A methionine on a helix of the target, Bacillus phosphoribosylaminoimidazole synthetase, lay within reach of all three CDR loops of the starting nanobody, with a leucine, a glutamate and an arginine close by. All structures and outcomes described here were computed, and none was measured in an experiment.

Target sequence: MKVKCITNLGDTFSEGLLKQGYNRDSIINLEIYKEYVVYGISSLDGELDYLILGESEKLPSWYPAELFEVSNPLQPLEWYFADHEQSKATTIEYIWGYKELALNDRHALGLMERVNKDIEIFLKRKAEIDEFEE

Starting nanobody: QVQLVESGGGMVQPGGSLRLSCAASGFTFNNYVMSWVRRAPGKGPEWVSYIYQGGAFKIYADSVKGRFTISRDNAKNTLYLQMNSLKPEDTALYYCARRALGGGDDKDYWGQGTQVTVSS

Here is the predicted structure of the unmutated complex.
């Protein structure tokens, strides 16, 4: 799945994003009209986020879906779905993505802590997904 | 000129509660993943929780999940940690941290820390 950035400024944020704590002064680390590969999708309070490597980033972050338009809607075949509503480790309600992202609620924490195993998993899945999007 | 100033620490009995605050300045606060990190006596740093830029996405370490709540106020450039059901094992110096997600020149920034002591 690929998405194209249509804005990198918070001045157009919906009421849903403002309620989540975003503000209109935000400047997002994305390049307008650039395509980005999506490594996962999450849902929280009716809002979707895409897991994307922003400009100059080596680890991915969640970006509001409303910053983008979908340019290639085809998801990778080996994506999993998970319902995390009962998890105490994360506030994410639903997640779609590569196996470890969806099924292991500690993987995102491992990426944030720069645990070598989780970084290796992400880089392997990134390479697989990038090849799929070629 | 990145500055992170923690406050709200203190002494509390087991089962008690504290609320930590972190005032941020010198950067665009709402562009960054923020976190709390703690350092117990004689131990290395332990990441406690992460909060994503908007404030809705949160991740907790097992040792604190269900007891601690991270939050942020992007209009006030302030990060919070609500700590409930405190245990002696939570005794540590608590740091506010700005999380680096970028390339080799991007790095984490830490505050001075605020002491939390949980003892009978």
């Amino acid at each position: 799945m690929k998405v194209k950035c249509i804005t990198n400024l918070g001045d157009t944020f919906s009421e849903g994003l403002l309620k989540q704590g975003y503000n209109r002064d935000s400047i997002i680390n994305l390049e307008i009209y650039k395509e980005y590969v999506v490594y996962g999708i999450s849902s929280l309070d009716g809002e979707l986020d895409y897991l994307i490597l922003g400009e100059s980033e080596k680890l991915p972050s969640w970006y509001p879906a409303e910053l983008f338009e979908v340019s290639n809607p085809l998801q990778p075949l080996e994506w999993y779905f998970a319902d995390h509503e009962q998890s105490k480790a994360t506030t994410i309600e639903y997640i779609w993505g590569y196996k470890e992202l969806a099924l292991n609620d500690r993987h995102a924490l491992g990426l944030m802590e720069r645990v070598n195993k989780d970084i290796e998993i992400f880089l392997k899945r990134k390479a697989e997904i990038d090849e799929f999007e070629e | 000129q990145v500055q992170l100033v923690e406050s709200g620490g203190g002494m509390v009995q087991p089962g008690g509660s504290l609320r930590l605050s972190c005032a941020a300045s010198g950067f665009t606060f709402n562009n960054y993943v923020m976190s709390w990190v703690r350092r117990a006596p004689g131990k290395g740093p332990e990441w406690v929780s992460y909060i994503y830029q908007g404030g809705a996405f949160k991740i907790y370490a097992d040792s604190v999940k269900g007891r601690f709540t991270i939050s942020r106020d992007n209009a006030k450039n302030t990060l919070y940690l609500q700590m409930n059901s405190l245990k002696p094992e939570d005794t540590a110096l608590y740091y506010c941290a700005r999380r680096a997600l970028g390339g080799g020149d991007d790095k984490d920034y830490w505050g001075q820390g605020t002491q939390v002591t949980v003892s009978s």

Residues were numbered sequentially along each chain, not by an antibody scheme. Each trial made one change to the reference, the best design up to that point.

Trial 1 made p.Tyr50Asp in CDR2, where the tyrosine lay against target Leu109, Met112 and Glu113 and hydrogen-bonded to the Met112 backbone. The variant was a poorer predicted binder. It could not be placed reliably, probably because a short, charged side chain suited neither the nonpolar patch nor the neighbouring glutamate.

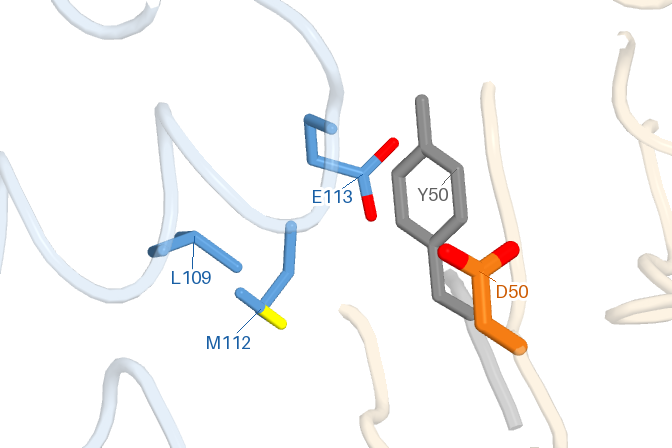
The p.Tyr50Asp change beside target Leu109, Met112 and Glu113, with the old side chain gray, the new one orange and target residues blue. Only one of the repeated predictions is pictured each time, with dashes for its possible hydrogen bonds; a bond that most other predictions lack is treated as absent in the text.

Trial 2 tested p.Ala56Glu, at a CDR2 alanine that touched target Gln20 and Leu44 and bonded through its backbone to Thr91. A far poorer predicted binder resulted, with no dependable binding geometry. The space was probably too tight for a long, charged side chain.

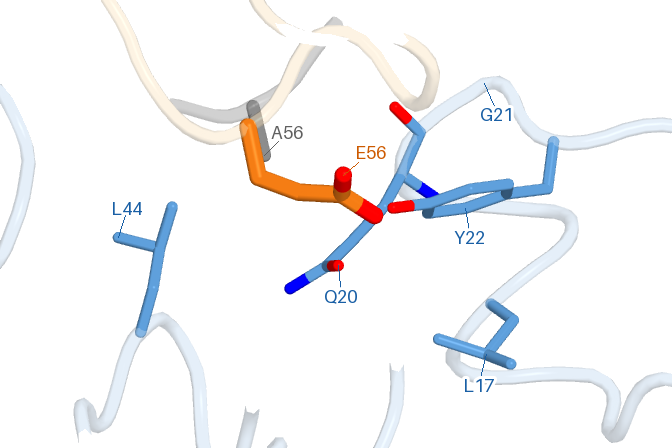
The p.Ala56Glu variant laid onto the reference pose, near target Gln20, Tyr22 and Leu44.

In trial 3, p.Lys58Tyr replaced a CDR2 lysine that rested on target Thr91 and made backbone hydrogen bonds to Thr90 and Thr91. Predicted binding was about the same, and the lysine stayed. Tyrosine kept the Thr91 contacts but not the Thr90 bond, suggesting that this position worked mainly through its backbone.

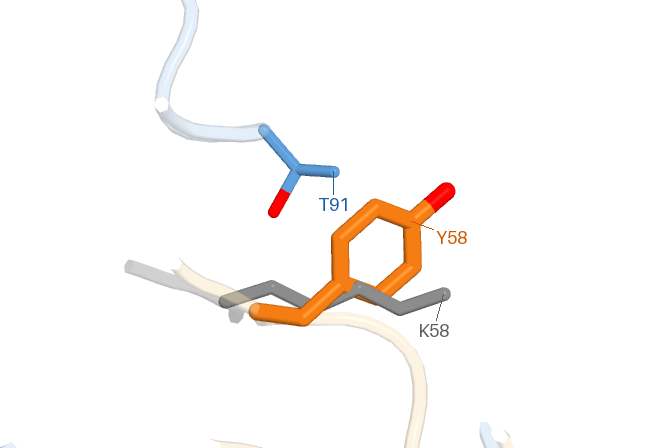
The p.Lys58Tyr change beside target Thr91.

Trial 4 made p.Arg99Met in CDR3. The arginine touched target Met112 and bonded to its backbone, but sat near the similarly charged Arg114. The variant was a comparable predicted binder and was not kept. Methionine only grazed Met112 and Arg114, so lost contacts may have offset any relief from repulsion.

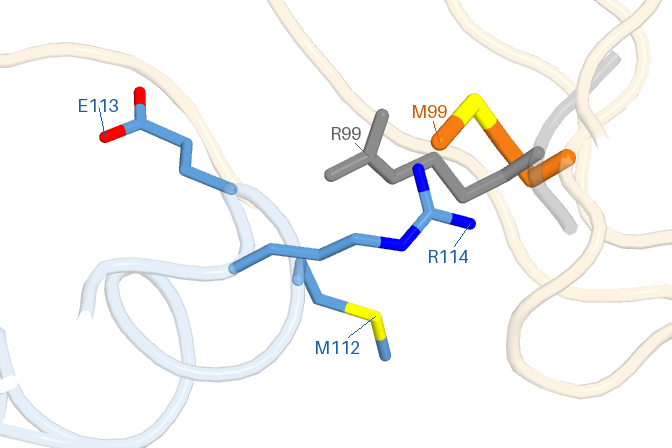
The p.Arg99Met change near target Met112, Glu113 and Arg114.

Trial 5 introduced p.Phe57Gln in CDR2, where the ring lay among target Ser42, Leu44, Asp49, Trp62 and Ile92. This was a far better predicted binder and became the reference. Glutamine still touched Trp62 and Ile92 and added a hydrogen bond to Asp49. Its amide probably satisfied a carboxylate that the ring had merely covered. Elsewhere, binder Tyr60 and Leu101 gained packing on target Ala89 and Leu59, respectively, while binder Gly54 and Ala56 each lost a contact.

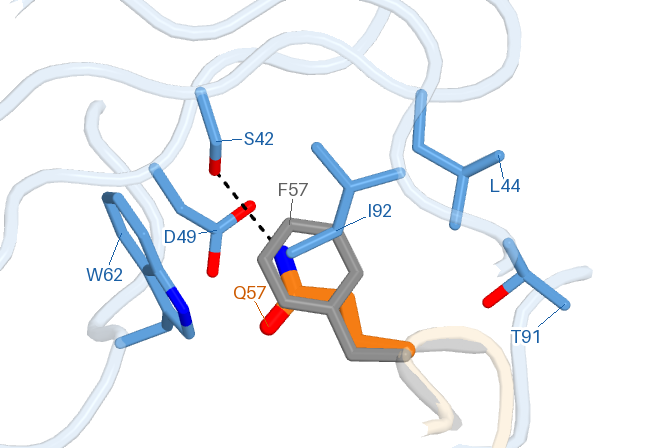
The p.Phe57Gln change among target Asp49, Trp62 and Ile92.

In trial 6, p.Arg99Ile replaced the CDR3 arginine, still bonded to the target Met112 backbone and close to Arg114. The variant, a better predicted binder, was carried forward. Isoleucine made only marginal contact with either residue. Removing the repulsion may have helped, but methionine had also done that in the earlier background without benefit, so the contacts did not fully explain the gain.

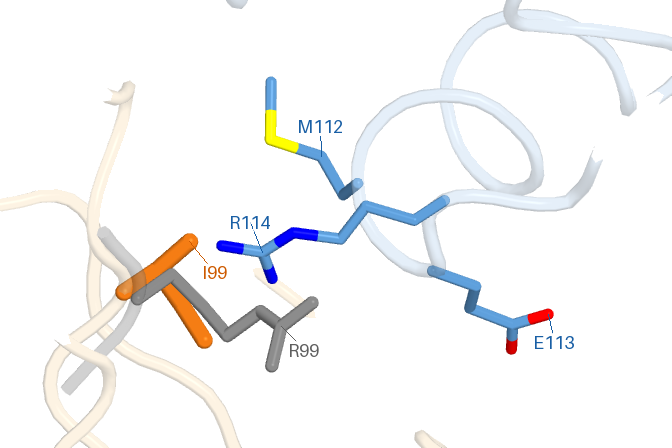
The p.Arg99Ile change near target Met112, Glu113 and Arg114.

Trial 7 made p.Gly54Asp at a CDR2 glycine that skimmed target Gln20, Gly21 and Tyr22. It gave a far poorer predicted binder whose placement was uncertain. The loop may have needed glycine's flexibility, or lacked room for a charged side chain.

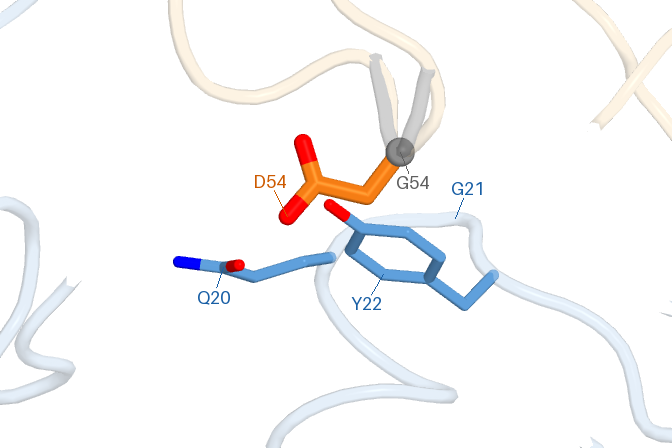
The p.Gly54Asp variant laid onto the reference pose, beside target Gln20, Gly21 and Tyr22.

Trial 8 tested p.Tyr50Met. The tyrosine covered target Leu109, Met112 and Glu113, and now bonded to the Glu113 backbone. The result was a better predicted binder and the new reference. Methionine kept only the Leu109 and Met112 contacts, while binder Trp47 gained a backbone hydrogen bond to target Glu113 and binder Ile99 settled against Met112. A slimmer nonpolar side chain probably let its neighbours fit the helix more closely.

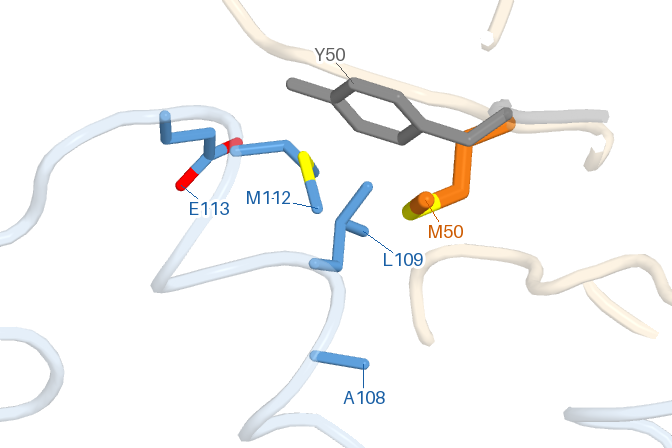
The p.Tyr50Met change beside target Leu109, Met112 and Glu113.

In trial 9, p.Tyr52Ser replaced a CDR2 ring that leaned on target Trp62. The variant was a far poorer predicted binder, and no reliable complex emerged. Serine was presumably too small and polar to replace the aromatic packing.

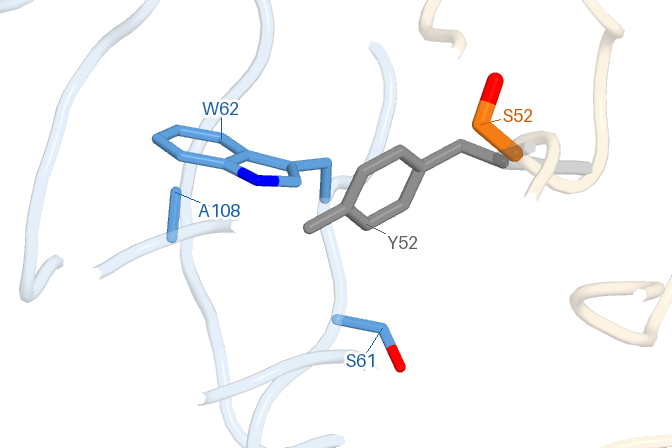
The p.Tyr52Ser change near target Ser61, Trp62 and Ala108.

Trial 10 made p.Gln53Ser at the adjacent glutamine, which hydrogen-bonded to target Ser61. This too was a far poorer predicted binder, without a trustworthy pose. Although also polar, serine was probably too short to span the gap.

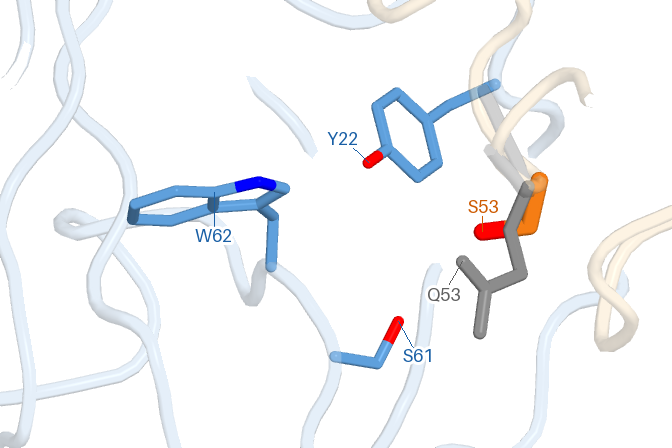
The p.Gln53Ser variant laid onto the reference pose, near target Tyr22, Ser61 and Trp62.

Trial 11 applied p.Ile99Arg where the isoleucine now touched target Met112. A poorer predicted binder followed. Arginine bonded to the Met112 backbone and formed a salt bridge with Glu113, but again approached Arg114, and binder Trp47 and Gly103 lost hydrogen bonds. Those costs apparently outweighed the salt bridge.

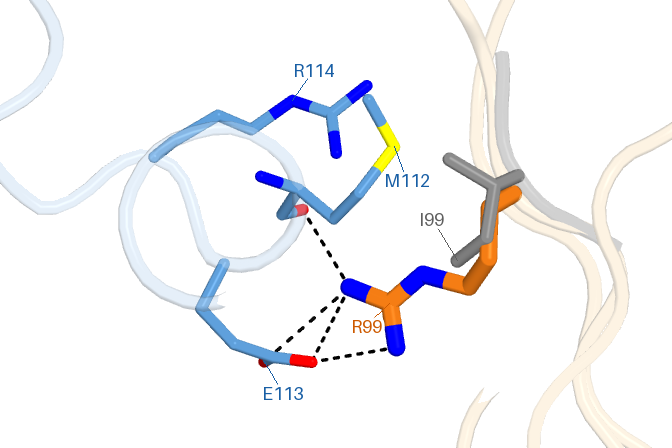
The p.Ile99Arg change near target Met112, Glu113 and Arg114.

In trial 12, p.Met50Val replaced the methionine lying against target Leu109 and Met112. Predicted binding was essentially unchanged, and methionine was retained. Valine reached both residues, suggesting that this patch accepted more than one modest aliphatic side chain.

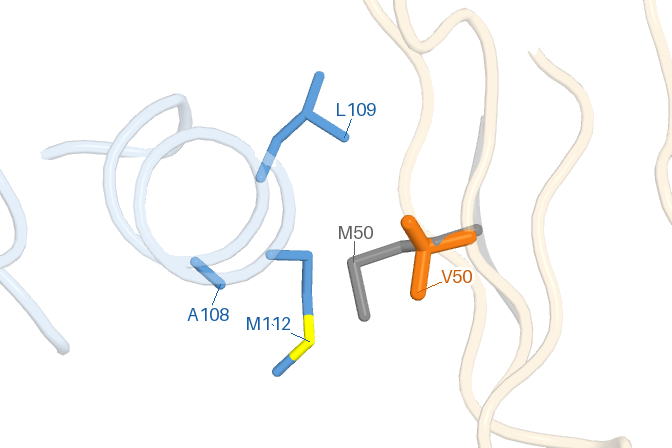
The p.Met50Val change beside target Ala108, Leu109 and Met112.

Trial 13 tested p.Leu101Glu in CDR3. The leucine contacted target Glu57, Leu59 and Met112, and its backbone paired with those of Lys58 and Leu59. The change produced a far poorer predicted binder. Glutamate lost these interactions and lay near Glu57, so repulsion probably compounded the loss of nonpolar packing.

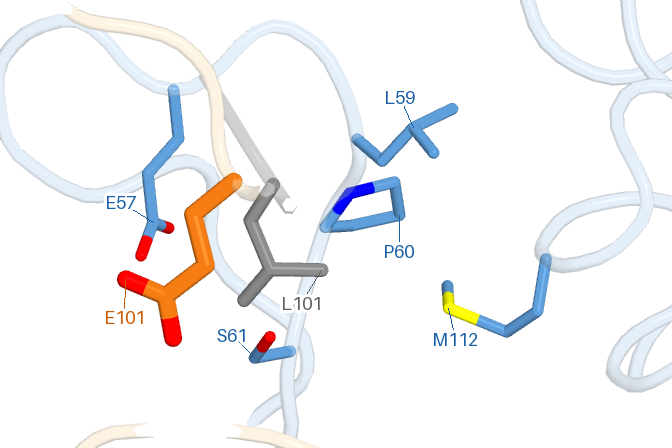
The p.Leu101Glu change among target Glu57, Leu59 and Met112.

Trial 14 made p.Ile99Tyr at the isoleucine resting on target Met112. The variant was a poorer predicted binder. Tyrosine touched Met112 and Glu113 and hydrogen-bonded to the latter, but binder Trp47 lost its Glu113 contacts and binder Asn31 its bond to target Ile27. The bulky ring may have made its contacts by displacing others.

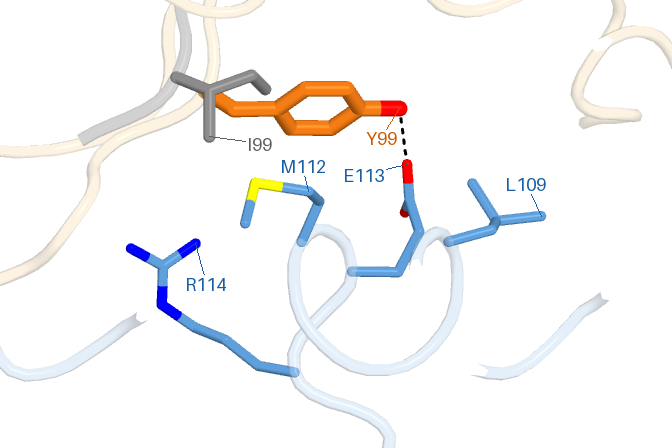
The p.Ile99Tyr change near target Met112, Glu113 and Arg114.

In trial 15, p.Asn31Thr replaced the CDR1 asparagine that bonded to the backbone of target Ile27. It was an equivalent predicted binder and was not adopted. Threonine scarcely reached Ile27, which suggested that the bond contributed little.

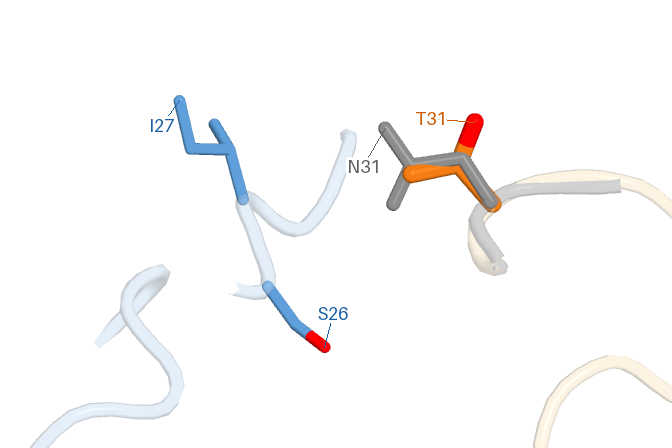
The p.Asn31Thr change beside target Ser26 and Ile27.

The best design overall was that of trial 8, p.Tyr50Met+p.Phe57Gln+p.Arg99Ile. It was a far better predicted binder than the start, with a confidently modelled interface.

Final nanobody: QVQLVESGGGMVQPGGSLRLSCAASGFTFNNYVMSWVRRAPGKGPEWVSMIYQGGAQKIYADSVKGRFTISRDNAKNTLYLQMNSLKPEDTALYYCARIALGGGDDKDYWGQGTQVTVSS

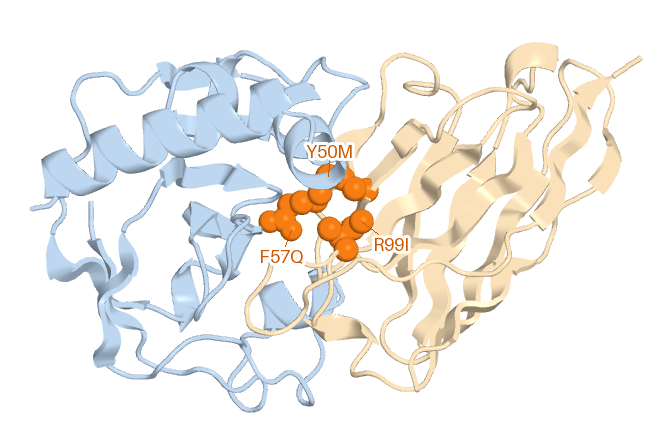
The whole final complex, with the target pale blue, the binder pale orange and side chains that differ from the start as orange spheres.

For this target, the predictions favored an interface carried by CDR2 and CDR3. Around target Leu109 and Met112, they preferred moderate nonpolar binder side chains: methionine or valine at position 50, isoleucine at 99 and leucine at 101. On the target's strands, they favored binder Tyr52 against Trp62, and glutamines at 53 and 57 long enough to bond to Ser61 and Asp49. Binder positions 54 and 56 fared better small and uncharged, although only acidic replacements were tried, while 31 and 58 each tolerated a change. The predictions disfavored acidic residues at 50, 54, 56 and 101, serine at 52 and 53, phenylalanine at 57, and arginine or tyrosine at 99.